Student: The target is a LysR substrate-binding domain-containing protein from Burkholderiales: MKDIAKRGKDPLAGPLKLGVIYTIAPYLLPALVRQVITKSPQMPLVLQENFTVKLLEMLRTGEIDCAILAEPFPDTGLALAPLYDEPFFAAVPSSHALAQQASVTAEQLKSETMLLLGNGHCFRDHVLEVCPEFARFSSDAEGIRKSFEGSSLETIKHMVAAGMGITLVPRLSVPKEALEPKKRGAEESFVKYLPVLDTRSDGSSLPPPTRRVVLAWRRSFTRYEAIAALRNAIYSCELPGVGRLS

The starting binder is this nanobody: EVQLLESGGGEVQPGGSLRLSCAASGFTFSNYYMSWYRQAPGKQREWVSTIFHGDLTYYAESVKGRFTISRDNAKNTLYLQMSSLRAEDTAVYYCARDSSGRRFGDDDYDTVWGQGTLVTVKP

Where does it sit?

Tutor: Its framework lies along target residues 200 to 208, CDR2 reaches 241 to 244, and CDR3 meets target Asp85, Val130 and Thr210. Numbering is sequential along each chain. All structures and binding outcomes here are computed predictions, not measurements. We compare each mutant with the reference, the best design so far.

Student: Binder Gly54, in CDR2, has no lasting target contact. Would p.Gly54Asp bind better or worse?

Tutor: Neither; it is predicted to bind about the same, so Gly54 stays. The aspartate touches target Pro240 and hydrogen-bonds to Gly241's backbone, but binder Arg103 loses its salt bridge to target Glu129, perhaps cancelling the gain.

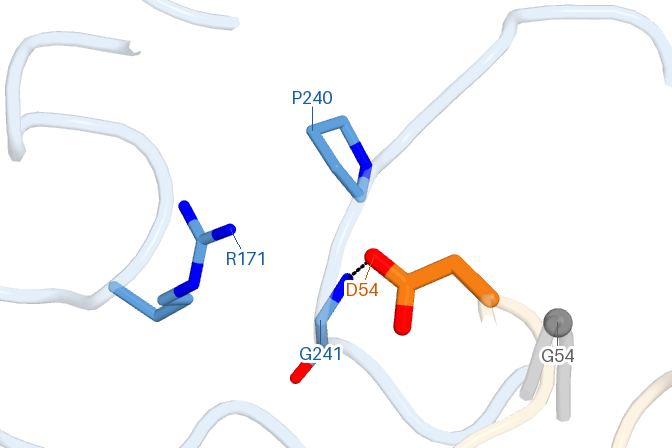
Binder p.Gly54Asp, old residue gray and new orange, with target Arg171, Pro240 and Gly241 in blue. Throughout, dashed lines are the polar contacts of just the one model drawn; the text goes by what most predictions agree on, which may be fewer bonds.

Student: Binder Ser100, in CDR3, only grazes target Asp85 and Arg212. Does p.Ser100Gly give better affinity?

Tutor: Yes, predicted affinity improves, making this the reference. Glycine grazes the same residues, but binder Arg102 gains a salt bridge to target Asp198 and a hydrogen bond to Pro207's backbone, although CDR2 sheds some contacts. Removing the side chain may let CDR3 settle better.

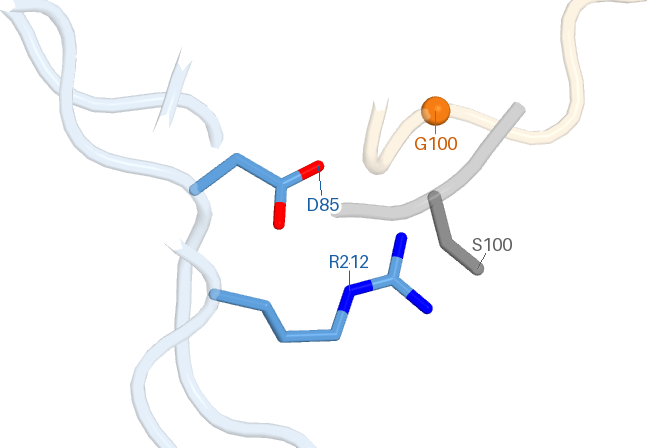
Binder p.Ser100Gly with target Asp85 and Arg212.

Student: Binder Tyr33, in CDR1, hydrogen-bonds to target Asp85 and rests against Gly243 and Leu245. Should I prioritize p.Tyr33Ile?

Tutor: Yes, predicted binding rises, and the change is kept. Isoleucine retains only the Gly243 contact, but binder Asn31 now pairs backbones with target Arg244, and binder Phe52 meets target Pro208 and Thr210. Some framework contacts disappear. The smaller hydrophobic side chain may let the neighbouring loops sit closer.

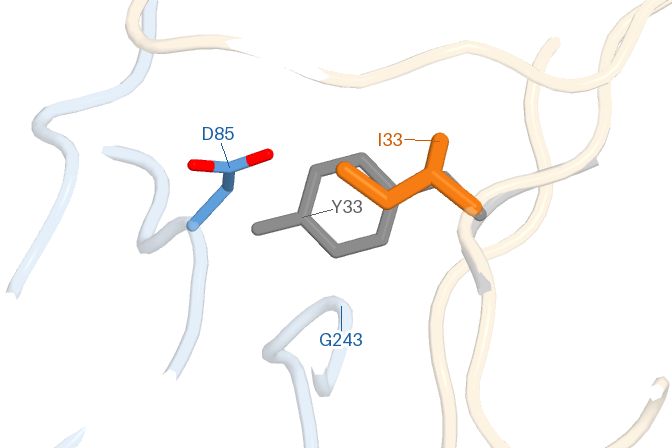
Binder p.Tyr33Ile with target Asp85 and Gly243, the old binder overlaid on the new pose.

Student: Besides that pairing, binder Asn31 lies against target Arg244 and hydrogen-bonds to it and to Ser246's backbone. How would you characterise p.Asn31Trp?

Tutor: Neutral: modelled binding is essentially unaltered, and the reference stands. Tryptophan keeps the backbone pairing and leans on both residues, so added packing may simply offset the lost hydrogen bonds.

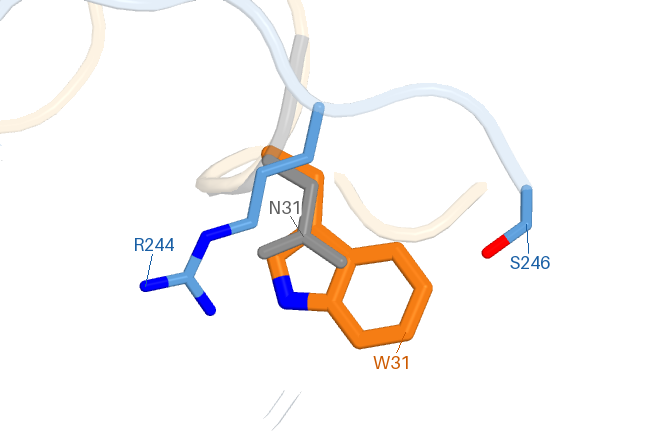
Binder p.Asn31Trp with target Arg244 and Ser246.

Student: Binder Gly100's backbone now hydrogen-bonds to target Asp85 and Thr210. Would p.Gly100Asp bind better or worse?

Tutor: Far worse than the reference, by prediction. Both bonds give way to a backbone hydrogen bond with target Arg212. A side chain probably distorts this part of the loop, and repulsion from Asp85 could add to the cost.

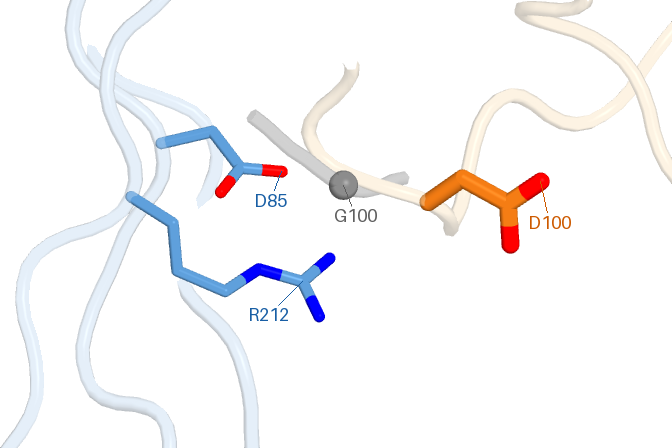
Binder p.Gly100Asp with target Asp85 and Arg212.

Student: Does p.Gly100Ala, replacing that same backbone-bonded glycine, give better affinity?

Tutor: No, computed affinity is much poorer. Alanine touches target Arg212, but glycine's bonds vanish, as do those from binder Arg102 to target Thr210. Serine, aspartate and alanine all trail glycine, suggesting a problem of space or backbone shape more than charge.

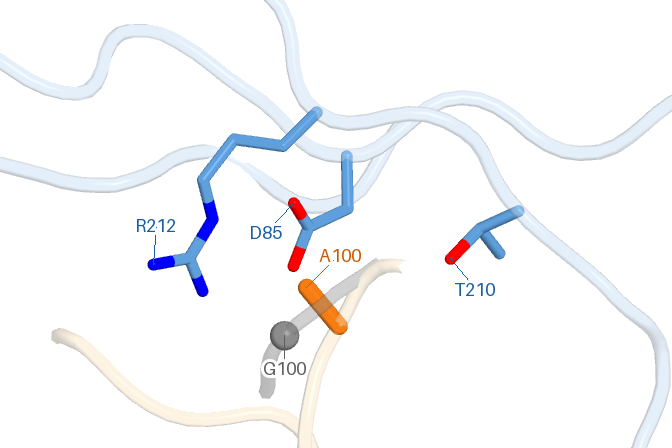
Binder p.Gly100Ala with target Asp85, Thr210 and Arg212.

Student: Binder Arg102, in CDR3, rests on target Pro207, hydrogen-bonds to Pro208's backbone and pairs backbones with Thr210. Should I prioritize p.Arg102Leu?

Tutor: No, predicted binding falls steeply. Leucine keeps the backbone pairing but moves against target Phe88, His126 and Glu129, while binder Phe104 loses target Val196. Leucine's side chain cannot hydrogen-bond, and its new placement may disturb the loop.

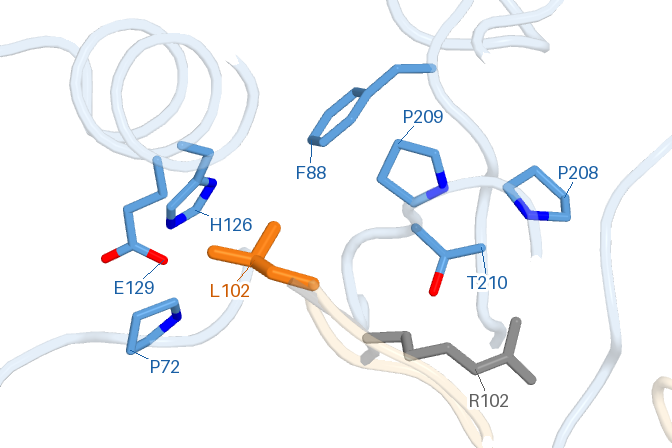
Binder p.Arg102Leu with target Phe88, His126, Glu129, Pro208 and Thr210.

Student: Binder Tyr58, in CDR2, covers target Pro195, Leu197 and Pro208. What is the effect of p.Tyr58Arg?

Tutor: Strongly unfavourable: modelled binding suffers. Arginine keeps both prolines and reaches target Phe89 but loses Leu197, and binder Phe52 leaves target Pro208 and Thr210. This hydrophobic patch probably prefers a ring to a flexible, charged chain.

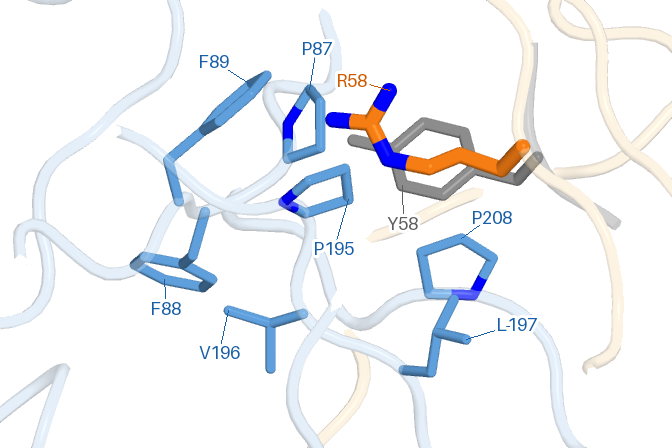
Binder p.Tyr58Arg with target Phe89, Pro195, Leu197 and Pro208.

Student: Binder Asn31 still holds target Arg244 and Ser246. Binder His53, in CDR2, also contacts Arg244 and pairs backbones with target Gly241 and Val242. Would p.Asn31Tyr with p.His53Ser bind better or worse?

Tutor: Far better, by prediction, and both enter the reference. Tyrosine lies against Arg244, preserving that backbone pairing. Serine keeps histidine's pairings and adds hydrogen bonds to the backbones of target Leu239, Gly241 and Val242. Binder Tyr109 also bonds to target Pro208's backbone. A small hydroxyl plausibly fits this target loop well, but neither change appears alone, so neither can take the credit.

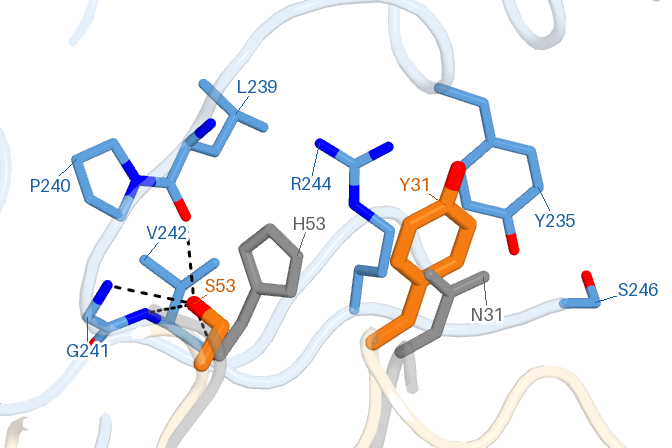
Binder p.Asn31Tyr and p.His53Ser with target Leu239, Gly241, Val242, Arg244 and Ser246.

Student: Binder Gly54 still has no steady partner. Does p.Gly54Asp improve affinity in this reference?

Tutor: No, predicted affinity is now much poorer. Aspartate forms a salt bridge with target Arg171 and touches Pro240 and Gly241, but binder Ser53 loses its bond to target Leu239 and its backbone pairing with Gly241. A formerly neutral change may now hurt because it unseats its new neighbour.

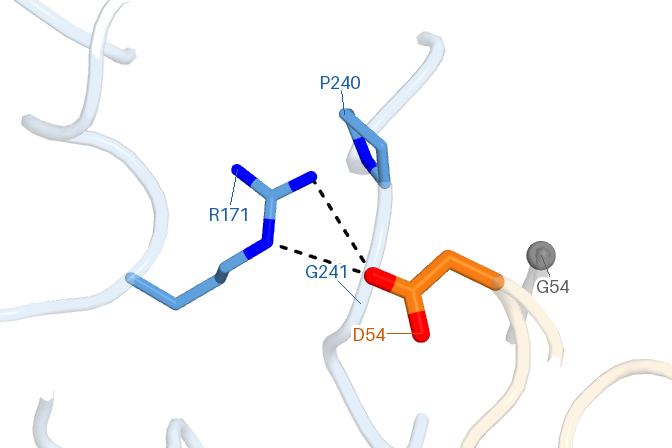
Binder p.Gly54Asp with target Arg171, Pro240 and Gly241.

Student: Binder Asp106, in CDR3, just brushes target Arg200. Should I prioritize p.Asp106Gly?

Tutor: No, expected binding drops sharply. Glycine makes no stable contact, binder Gly100 loses its bond to target Asp85, and binder Arg102 no longer rests on target Pro207. Aspartate's own contacts don't explain this; it may support the loop's shape.

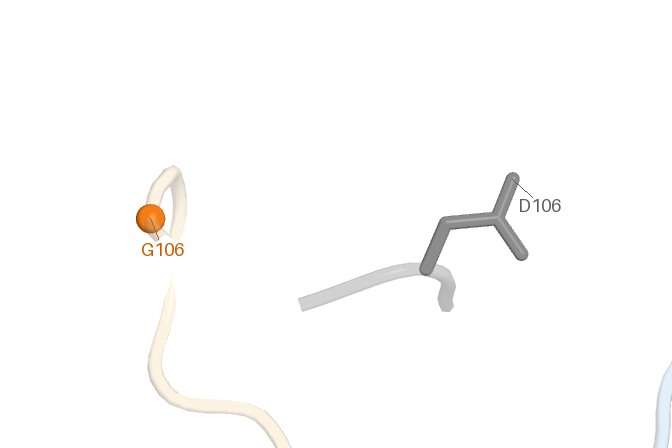
Binder p.Asp106Gly, the old binder overlaid on the new pose.

Student: Binder Ser53 hydrogen-bonds to the target backbone at Leu239, Gly241 and Val242. How would you characterise p.Ser53Arg?

Tutor: Very unfavourable: predicted binding suffers badly. The mutant's placement is too uncertain for its contacts to be described. Arginine may simply be too long for a spot that accommodates serine or histidine.

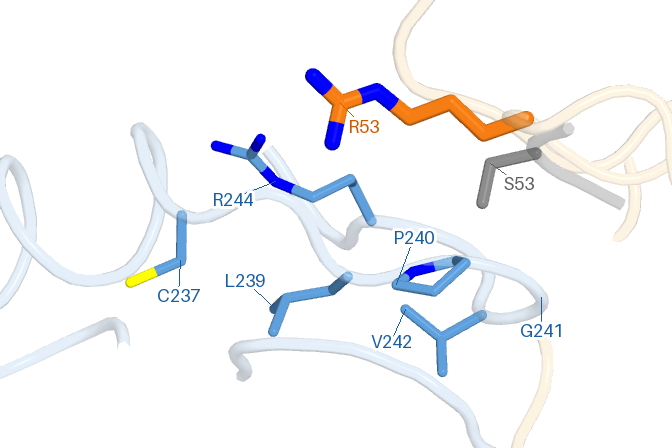
Binder p.Ser53Arg with target Leu239, Pro240, Gly241, Val242 and Arg244.

Student: Binder Tyr58 still covers target Pro195, Leu197 and Pro208. Binder Arg102 now has a salt bridge to target Asp198, alongside its bonds to Pro207 and Thr210. Would p.Tyr58Arg with p.Arg102Asn bind better or worse?

Tutor: It is computed to bind far worse than the reference, and no reliable arrangement of the complex emerges. Asparagine is shorter than arginine and cannot form that salt bridge, which could matter. But p.Tyr58Arg alone already harms an earlier reference, so asparagine's share of the loss is unknown.

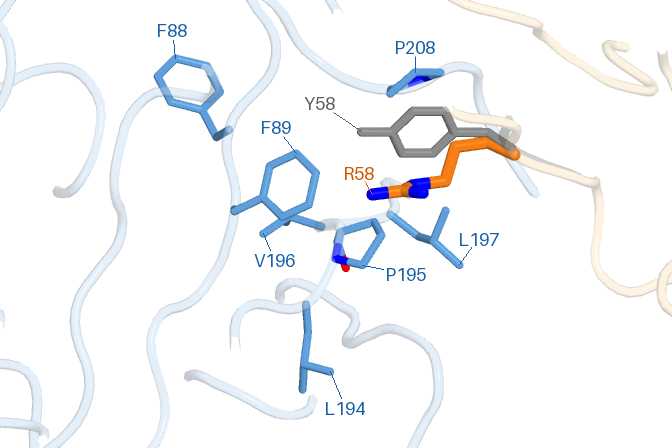
Binder p.Tyr58Arg with target Phe89, Pro195, Leu197 and Pro208, the mutant overlaid on the earlier design's pose.

Student: Binder Phe104, in CDR3, nestles among target Phe88, Val130, Val196, Asp198 and Pro209. Does p.Phe104Pro give better affinity?

Tutor: No, predicted affinity is far poorer. Proline merely skims Asp198, and binder Arg102 loses its bonds to target Thr210. The change probably empties a largely hydrophobic pocket while constraining the backbone.

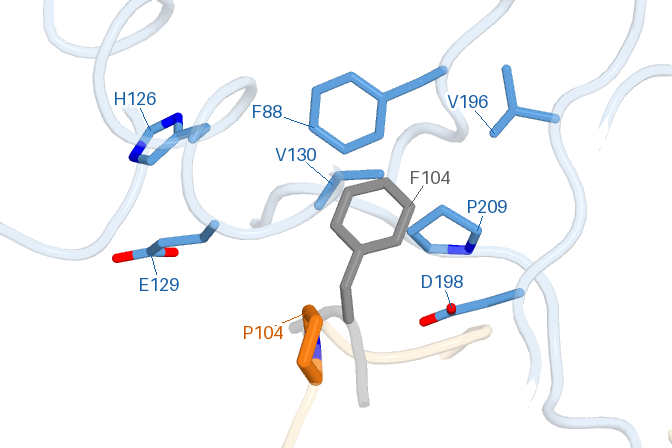
Binder p.Phe104Pro with target Phe88, Val130, Val196, Asp198 and Pro209.

Student: Binder Tyr109, also in CDR3, lies against target Pro207 and Thr210 and hydrogen-bonds to Pro208's backbone. Should I prioritize p.Tyr109Thr?

Tutor: No, modelled binding falls a long way. Threonine has no lasting target contact, binder Gly100 loses its bond to target Thr210, and binder Arg102 stops resting on target Pro207. Threonine still offers a hydroxyl, but is probably too short to reach where tyrosine does.

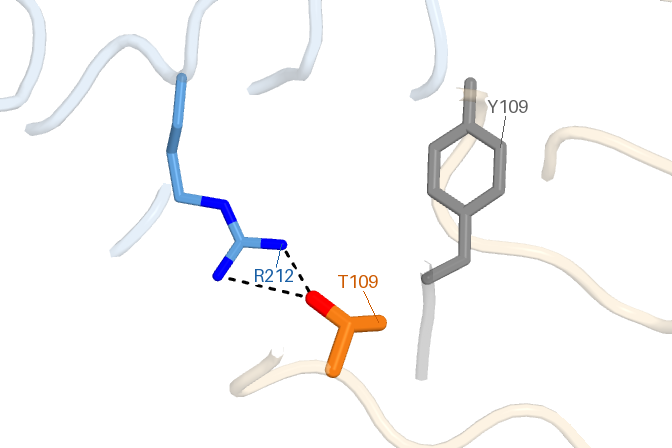
Binder p.Tyr109Thr with target Arg212, the old binder overlaid on the new pose.

Student: Which design comes out best overall?

Tutor: The one carrying p.Asn31Tyr, p.Tyr33Ile, p.His53Ser and p.Ser100Gly. It is predicted to bind far better than the starting nanobody, with a confidently modelled interface. Its sequence is: EVQLLESGGGEVQPGGSLRLSCAASGFTFSYYIMSWYRQAPGKQREWVSTIFSGDLTYYAESVKGRFTISRDNAKNTLYLQMSSLRAEDTAVYYCARDSGGRRFGDDDYDTVWGQGTLVTVKP

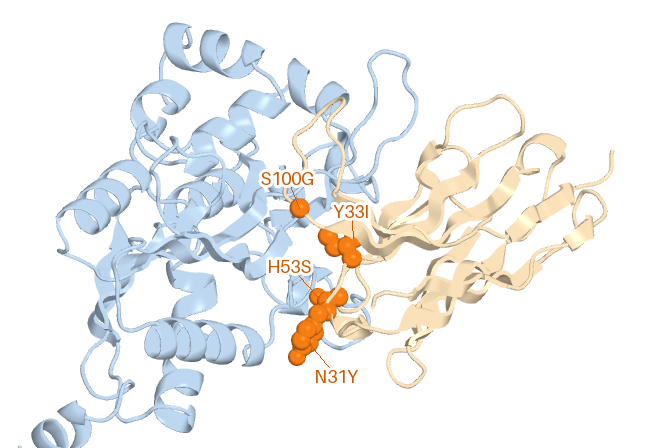
The whole final complex, target pale blue and binder pale orange, with side chains that differ from the start as orange spheres.

Student: So what does this target want from a binder?

Tutor: The predictions favour aromatic rings on its hydrophobic patches: binder Phe104 among target Phe88, Val130 and Val196, binder Tyr58 over target Pro195 and Leu197, and binder Tyr109 against target Pro207. Binder Trp47 and Phe52 also cover target Pro208, though no mutant tests them.

They also favour a close fit with backbone hydrogen bonds. In the binder, that means glycine at 100 and arginine at 102, both holding target Thr210, with the arginine also reaching target Asp198. Along target residues 239 to 244, they prefer binder Ile33 to tyrosine, and the small, polar Ser53 together with Tyr31.

They argue against adding a side chain at binder position 100, putting arginine at 53 or 58, shortening Arg102, or removing the aromatic rings at 104 and 109. They also favour keeping binder Asp106, and Gly54 beside Ser53: residues with little target contact may still position those that carry the interface.